The target was the acyl carrier protein from Actinoplanes.

Target sequence: MTVPDTSQLLDDIRVALAEVMGDEVLLAVEITEDTRFDDDLALESIEFVALGEYLREKYGDRVDFARFIAGMELDEIMSLTVGRLVQYIAGTLATV

Starting minibinder sequence: DDDDEEFDELVELFLKFADDILEIVLEELKDDENREELKREFEEVKAQFKSEVDEIREGRGRRSYRRRRRRLRRLARKYFREFMKLFVEFRARA

Backbone model:
Amino acid sequence: MTVPDTSQLLDDIRVALAEVMGDEVLLAVEITEDTRFDDDLALESIEFVALGEYLREKYGDRVDFARFIAGMELDEIMSLTVGRLVQYIAGTLATV
Amino acid sequence: DDDDEEFDELVELFLKFADDILEIVLEELKDDENREELKREFEEVKAQFKSEVDEIREGRGRRSYRRRRRRLRRLARKYFREFMKLFVEFRARA
């Protein structure tokens, strides 16, 4: 299985966020690895869960947002960035 | 109608997410008493969430979908934090 590079993963997440939040998000916010889901995107819990389902359908059941956040402290979750999600997906897909 | 279906789908997706995290945390707990206590407390929090969701649903005839959706978002934020506090507490016992 070929693991998408960071640039491709970031593009995939931009598309996923547009699907979940509406296309306007891509016009309003430049989405980079430093972009914070809460502070920068105002992503609510419901939308975060929907993002997870979209990405699970795209990359398969190994990409699992429940596992992604289950080990995090509350402050880590509240300050979560797009870059950390990119690293999770890349690490998950690289593991055979 | 489509708005009611969307509302219900979001609720079910949120609950499935909480259930999935519960199963992961339960796998980490080795003590049967801690696992049973977590299950009980989780079901109490989930029941409270469902009760408040039902209150939102009771407003369907009197309130716009946009208002009900905004209330659901705030409720989900509140209960996501409650679930994660519970999970962190029990993971510390692992």
């Amino acid at each position: 299985m070929t693991v998408p590079d960071t640039s491709q993963l970031l593009d995939d997440i931009r598309v996923a966020l547009a699907e979940v939040m509406g296309d306007e998000v891509l016009l309003a916010v430049e989405i980079t690895e430093d972009t914070r889901f809460d502070d920068d995107l105002a992503l609510e819990s419901i939308e975060f869960v929907a993002l997870g389902e979209y990405l699970r359908e795209k990359y398969g059941d190994r990409v699992d947002f429940a596992r992604f956040i289950a080990g995090m402290e509350l402050d880590e979750i509240m300050s979560l960035t797009v870059g950390r999600l990119v690293q999770y997906i890349a690490g998950t897909l690289a593991t055979v | 109608d489509d708005d009611d279906e969307e509302f219900d789908e979001l609720v079910e997706l949120f609950l499935k997410f909480a259930d999935d995290i519960l199963e992961i945390v339960l796998e980490e707990l080795k003590d049967d008493e801690n696992r049973e206590e977590l299950k009980r407390e989780f079901e109490e929090v989930k029941a409270q969430f469902k009760s408040e969701v039902d209150e939102i649903r009771e407003g369907r005839g009197r309130r716009s979908y946009r208002r009900r959706r905004r209330r659901l978002r705030r409720l989900a934020r509140k209960y996501f934090r409650e679930f994660m506090k519970l999970f962190v507490e029990f993971r510390a016992r692992a």

All structures and binding effects described here were predicted by computation, and none is an experimental finding.

The first variant carried Ala92→His in helix 3 of the binder, where the alanine had no steady contact with the target. Its predicted interface was better than that of the starting design, and it became the baseline, the best design so far, on which further substitutions were made. His92 formed a hydrogen bond to target Glu73, suggesting that a longer, polar side chain could reach a partner unavailable to alanine.

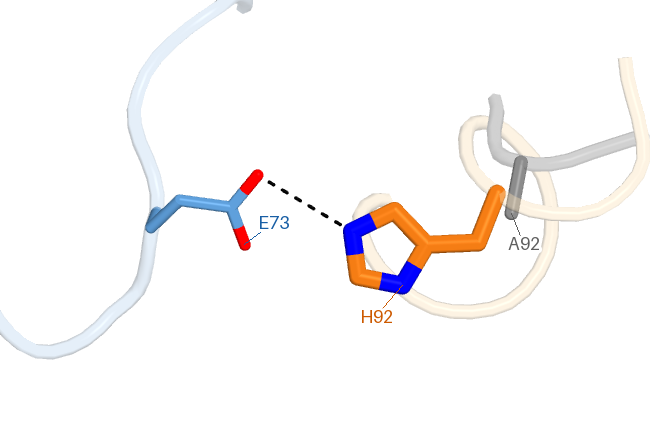
Ala92→His beside target Glu73, with the old side chain in gray, the new one in orange and target residues in blue. Here and below, any dashes link polar atoms that lie close in one sampled model; only those that persist from model to model count as bonds in the text.

In Leu13→Gly + Arg91→Leu, the original leucine, in helix 1, had rested against target Val49, Ala50 and Glu53, while the arginine had hydrogen-bonded to the target backbone at Ala70, Gly71 and Met72. Predicted binding strength was far lower than for the baseline, which was retained. No reliable bound arrangement emerged. Glycine removes a packing side chain and can destabilize a helix, and a leucine side chain cannot donate hydrogen bonds, so either substitution could have been responsible.

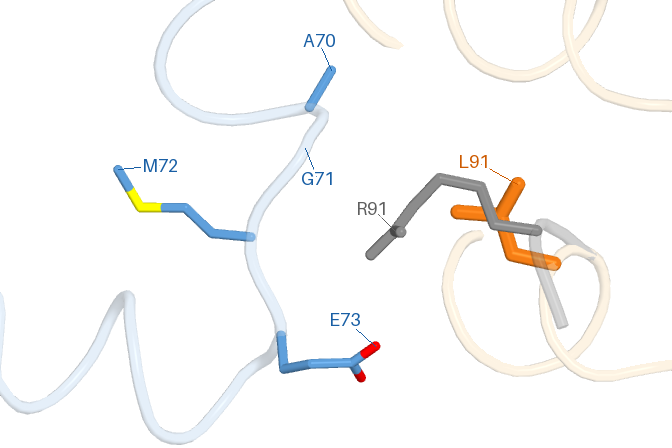
Arg91→Leu with target Ala70, Gly71, Met72 and Glu73.

Phe17→Tyr + Arg77→Lys replaced a ring that lay against target Val49, Phe65, Ala66 and Ile69, and an arginine that only grazed target Ser45. In their presence, modelled binding appeared diminished, and the pair was dropped. Tyr17 hydrogen-bonded to the backbone of target Glu53 but lost Ala66 and Ile69, while Lys77 remained peripheral. Satisfying the hydroxyl may have drawn the ring away from its nonpolar partners, although the two effects were not separated.

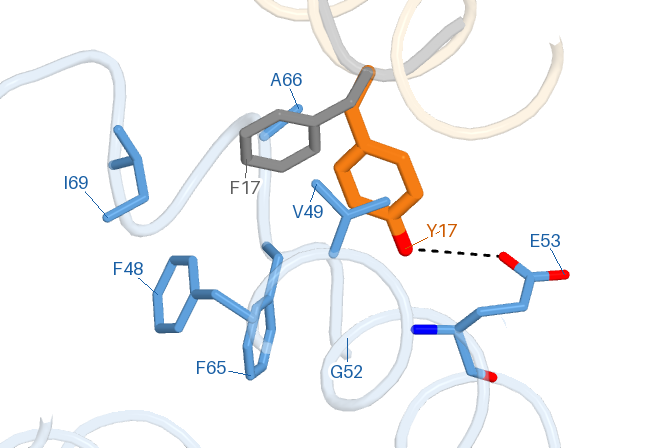
Phe17→Tyr among target Val49, Glu53, Phe65, Ala66 and Ile69.

Leu13→Val + Arg91→Lys revisited the leucine on target Val49, Ala50 and Glu53 and the arginine on the backbone of target residues 70 to 72. This variant was predicted to bind less strongly and was not kept. Val13 reached only Val49, and Lys91 bonded to Ala70 and Met72 but not Gly71. Both the reach of leucine and the broad hydrogen-bonding group of arginine may therefore have mattered.

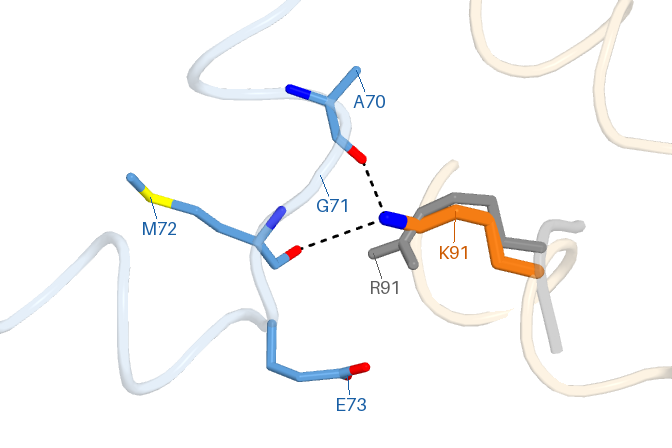
Arg91→Lys with target Ala70, Gly71, Met72 and Glu73.

Phe17→Ile, made alone, exchanged the ring contacting target Val49, Phe65, Ala66 and Ile69 for a branched aliphatic group. The computed interface was worse than that of the baseline, which stood. Ile17 retained only Val49, and a salt bridge from binder Glu27 to target Arg67 disappeared, although binder Phe14 gained contact with target Ile46. Hydrophobicity alone thus seemed insufficient without the shape to reach across this patch.

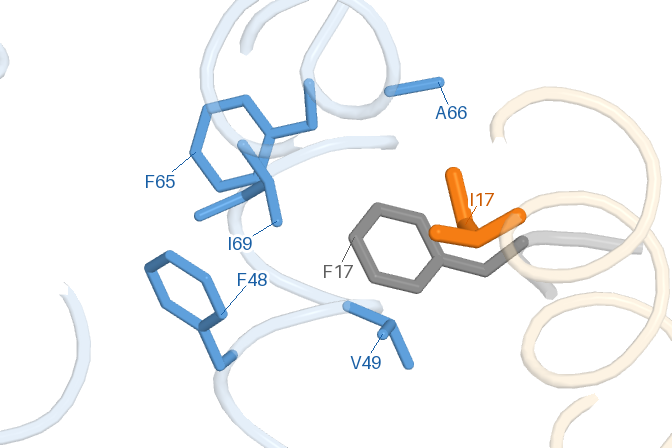
Phe17→Ile among target Val49, Phe65, Ala66 and Ile69.

Phe80→Ile + His92→Gln altered two helix 3 residues, one packed against target Ser45, Ile69 and Ile77 and the other bonded to target Glu73. Predicted binding strength fell far below that of the baseline, and the variant was discarded. Ile80 merely brushed Ser45, and Gln92 found no lasting partner. The loss of both nonpolar packing and a hydrogen bond plausibly explained the decline, in unknown proportions.

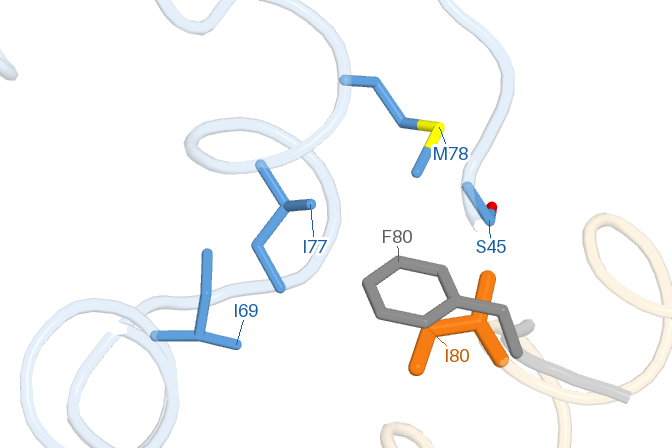
Phe80→Ile with target Ser45, Ile69, Ile77 and Met78.

In Leu72→Ile + Phe80→Leu, the original leucine had touched target Ile46, and the phenylalanine target Ser45, Ile69 and Ile77. Binding appeared diminished in the model, so the baseline was unchanged. Ile72 made no steady contact, and Leu80 kept only Ser45. Like isoleucine before it, leucine at position 80 seemed too short to reach the two target isoleucines, though position 72 may also have contributed.

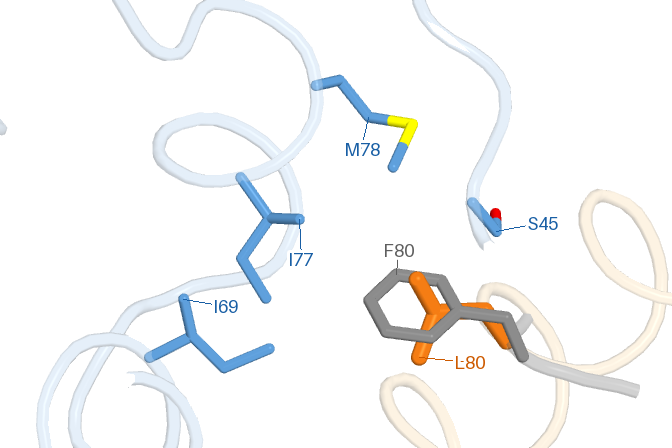
Phe80→Leu with target Ser45, Ile69, Ile77 and Met78.

Phe17→Gln + Arg69→Ile changed the ring on target Val49, Phe65, Ala66 and Ile69, together with a binder arginine in marginal contact with target Ile46. The variant was predicted to bind far less strongly and was set aside. Gln17 touched only Val49, and the new isoleucine had no steady partner. A polar amide on a nonpolar patch was the likelier cause, given how little the arginine had touched.

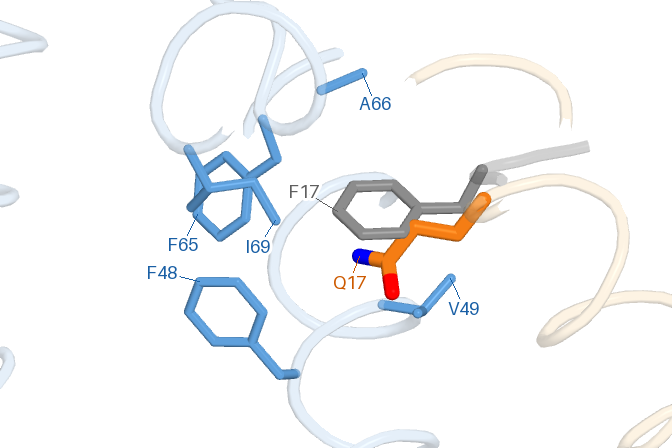
Phe17→Gln among target Val49, Phe65, Ala66 and Ile69.

The single substitution Phe17→Leu again replaced the ring spanning target Val49, Phe65, Ala66 and Ile69. Its predicted interface was about equal to that of the baseline, and phenylalanine was retained. Leu17 held Phe65 and Ala66, both of which isoleucine had missed, although several contacts elsewhere lapsed, including the bridge from binder Glu27 to target Arg67. Aromaticity therefore seemed dispensable if a nonpolar side chain still reached these two residues.

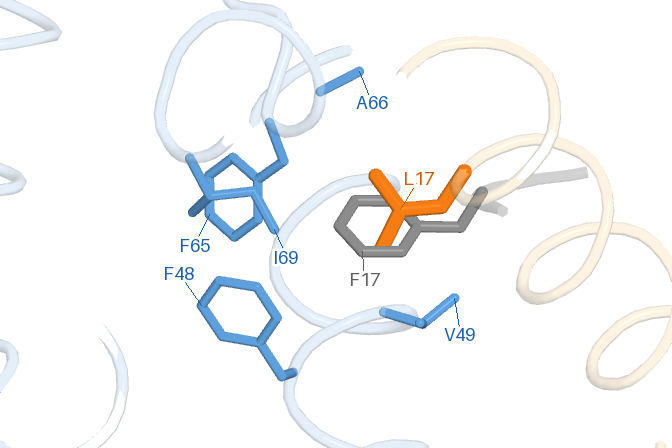
Phe17→Leu among target Val49, Phe65, Ala66 and Ile69.

Ile24→Val + Ala76→Ile shortened a helix 1 residue lying on target Ala66, Arg67 and Ala70 and enlarged a helix 3 residue lying on target Ile46. Predicted binding strength was higher, and this variant became the baseline. Val24 kept Arg67 and Ala70, and Ile76 remained on Ile46, which gained binder Leu13 as a neighbour and lost binder Leu72. Fuller coverage of Ile46 was a plausible reason, but neither substitution was tested alone.

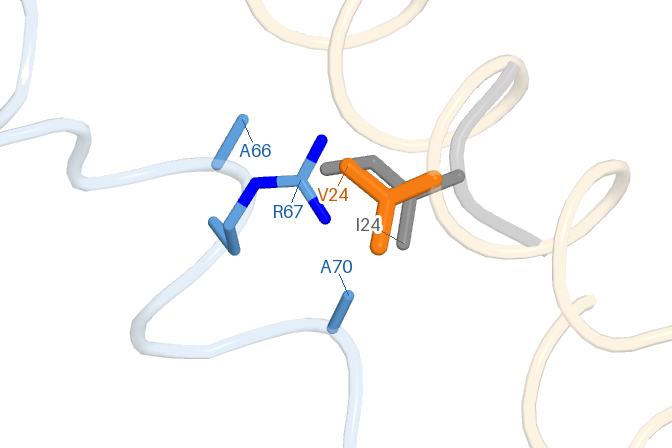
Ile24→Val with target Ala66, Arg67 and Ala70.

Asp20→Glu + Glu89→Ala involved an aspartate that scarcely met target Ala66 and a glutamate with no steady target contact. Modelled binding appeared essentially unaffected, and the pair was not carried forward. Glu20 formed a salt bridge with target Arg56 but also approached the negatively charged target Glu53 and Asp64, so attraction and repulsion may have cancelled. Ala89 likewise had no partner.

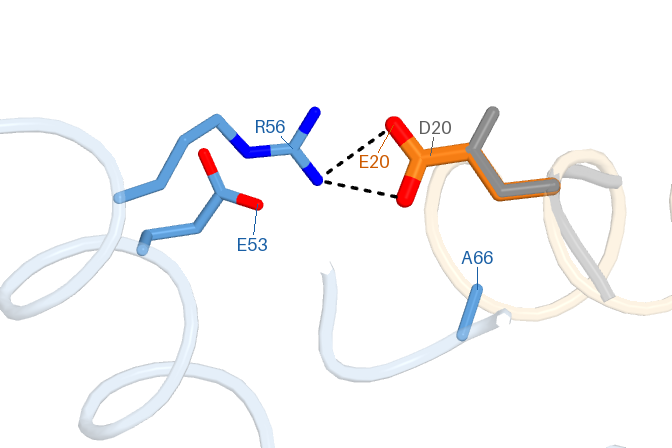
Asp20→Glu with target Glu53, Arg56 and Ala66.

In Ile21→Val + Arg73→His, the isoleucine had contacted target Ala66, Ile69 and Ala70, while the arginine had lain against target Glu44 and Ile46 and formed salt bridges with Glu44 and Glu47. The variant was predicted to bind more strongly and was adopted as the baseline. Val21 kept the two alanines, His73 kept only Ile46, and binder Phe80 gained target Phe48. The smaller side chains may have let the helices settle more favorably, but the contacts alone did not explain an improvement despite the lost salt bridges.

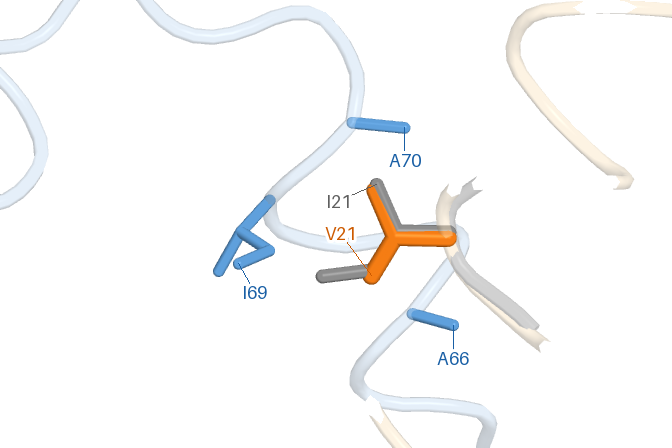
Ile21→Val with target Ala66, Ile69 and Ala70.

Leu10→Ala + Asp20→Glu combined a substitution at a helix 1 leucine touching target Ile46 with one at the aspartate grazing target Ala66. The computed interface was about as good as that of the baseline, which stayed in place. Ala10 still touched Ile46, and Glu20 again paired with target Arg56 close to Glu53 and Asp64. Even with a further salt bridge from binder Lys16 to target Glu53, these mixed charges seemed to offer no net gain.

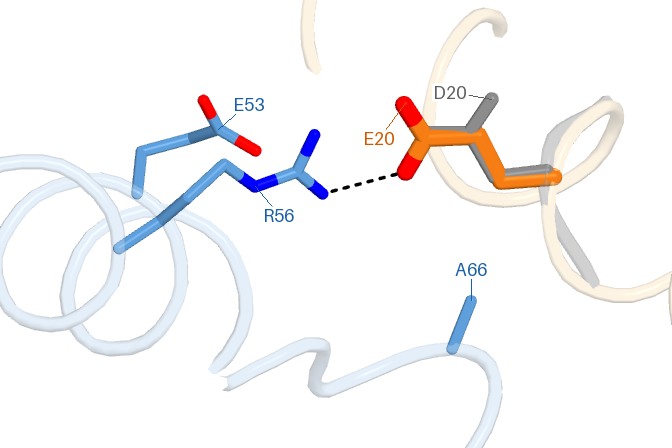
Asp20→Glu beside target Glu53, Arg56 and Ala66.

Leu10→Ala was then made alone, replacing the leucine on target Ile46. Predicted binding strength was roughly level with the baseline, and leucine was kept. Alanine preserved the contact, suggesting that extra bulk added little where binder Leu13, His73 and Ile76 also covered Ile46.

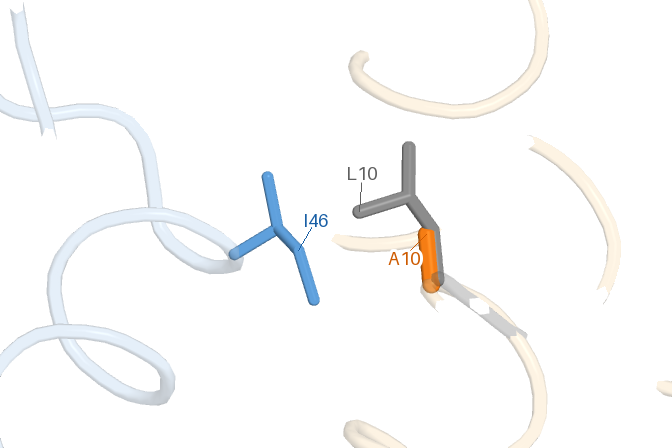
Leu10→Ala with target Ile46.

Phe17→His + Phe80→Leu replaced the ring on target Val49, Phe65, Ala66 and Ile69 and the ring on target Ser45, Phe48, Ile69 and Ile77. Modelled binding appeared greatly diminished, and the baseline was retained. The binder had no dependable placement on the target, so new contacts could not be assigned. A polar ring at one position and a shorter side chain at the other probably disrupted the nonpolar packing around target Ile69.

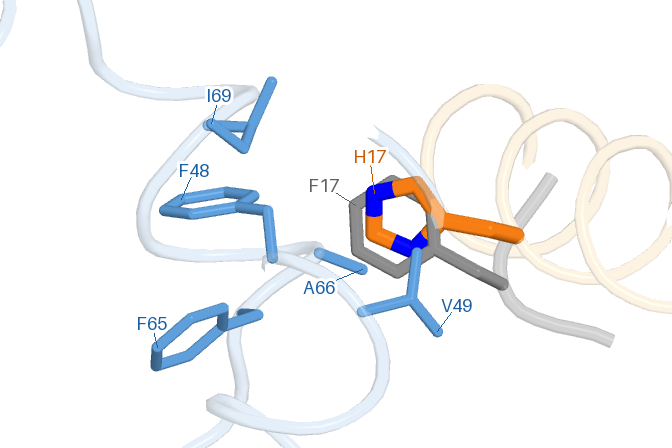
Phe17→His among target Val49, Phe65, Ala66 and Ile69.

Leu15→Val + Lys16→Arg altered two helix 1 residues that lacked steady target contacts in the baseline. The variant was predicted to bind about as strongly and was not adopted. Neither new side chain engaged the target, which probably explained the indifference.

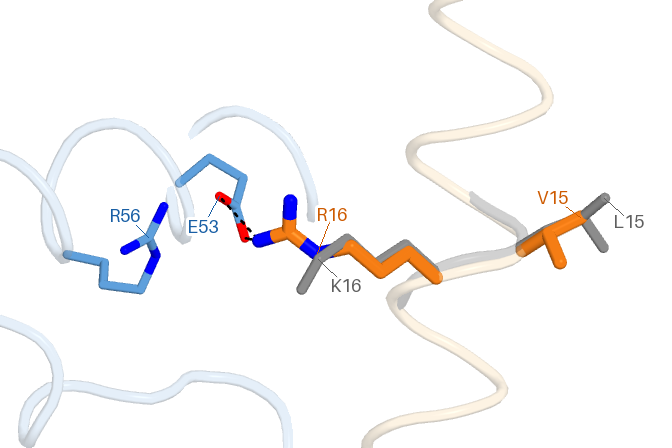
Leu15→Val + Lys16→Arg with target Glu53 and Arg56.

The best design overall carried Ile21→Val + Ile24→Val + Arg73→His + Ala76→Ile + Ala92→His. Its interface was confidently modelled, and its predicted binding was far better than that of the starting design.

Final sequence: DDDDEEFDELVELFLKFADDVLEVVLEELKDDENREELKREFEEVKAQFKSEVDEIREGRGRRSYRRRRRRLHRLIRKYFREFMKLFVEFRHRA

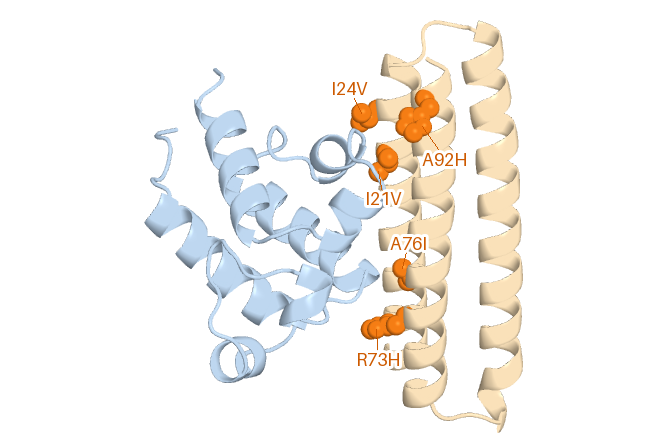
The whole final complex, with the target in pale blue, the binder in pale orange and side chains that differ from the start as orange spheres.

Overall, the predictions favored a nonpolar core built on binder positions 17 and 80. Position 17 suited phenylalanine or leucine reaching target Phe65 and Ala66, and position 80 suited phenylalanine spanning target Ser45, Phe48, Ile69 and Ile77. Around them, the preferred design placed Leu13 on target Ile46, Val49 and Ala50, valines at 21 and 24 near target Ala70, and His73 and Ile76 on target Ile46. At the end of helix 3, it used hydrogen-bonding side chains: Arg91 for the backbone of target residues 70 to 72, and His92 for target Glu73.

The predictions disfavored isoleucine at 17 and, on the evidence of paired substitutions only, polar groups at 17, smaller side chains at 13 or 80, and replacement of Arg91 or His92. Position 10 tolerated alanine, and salt bridges added among the target's mixed charges near Arg56 brought no predicted benefit.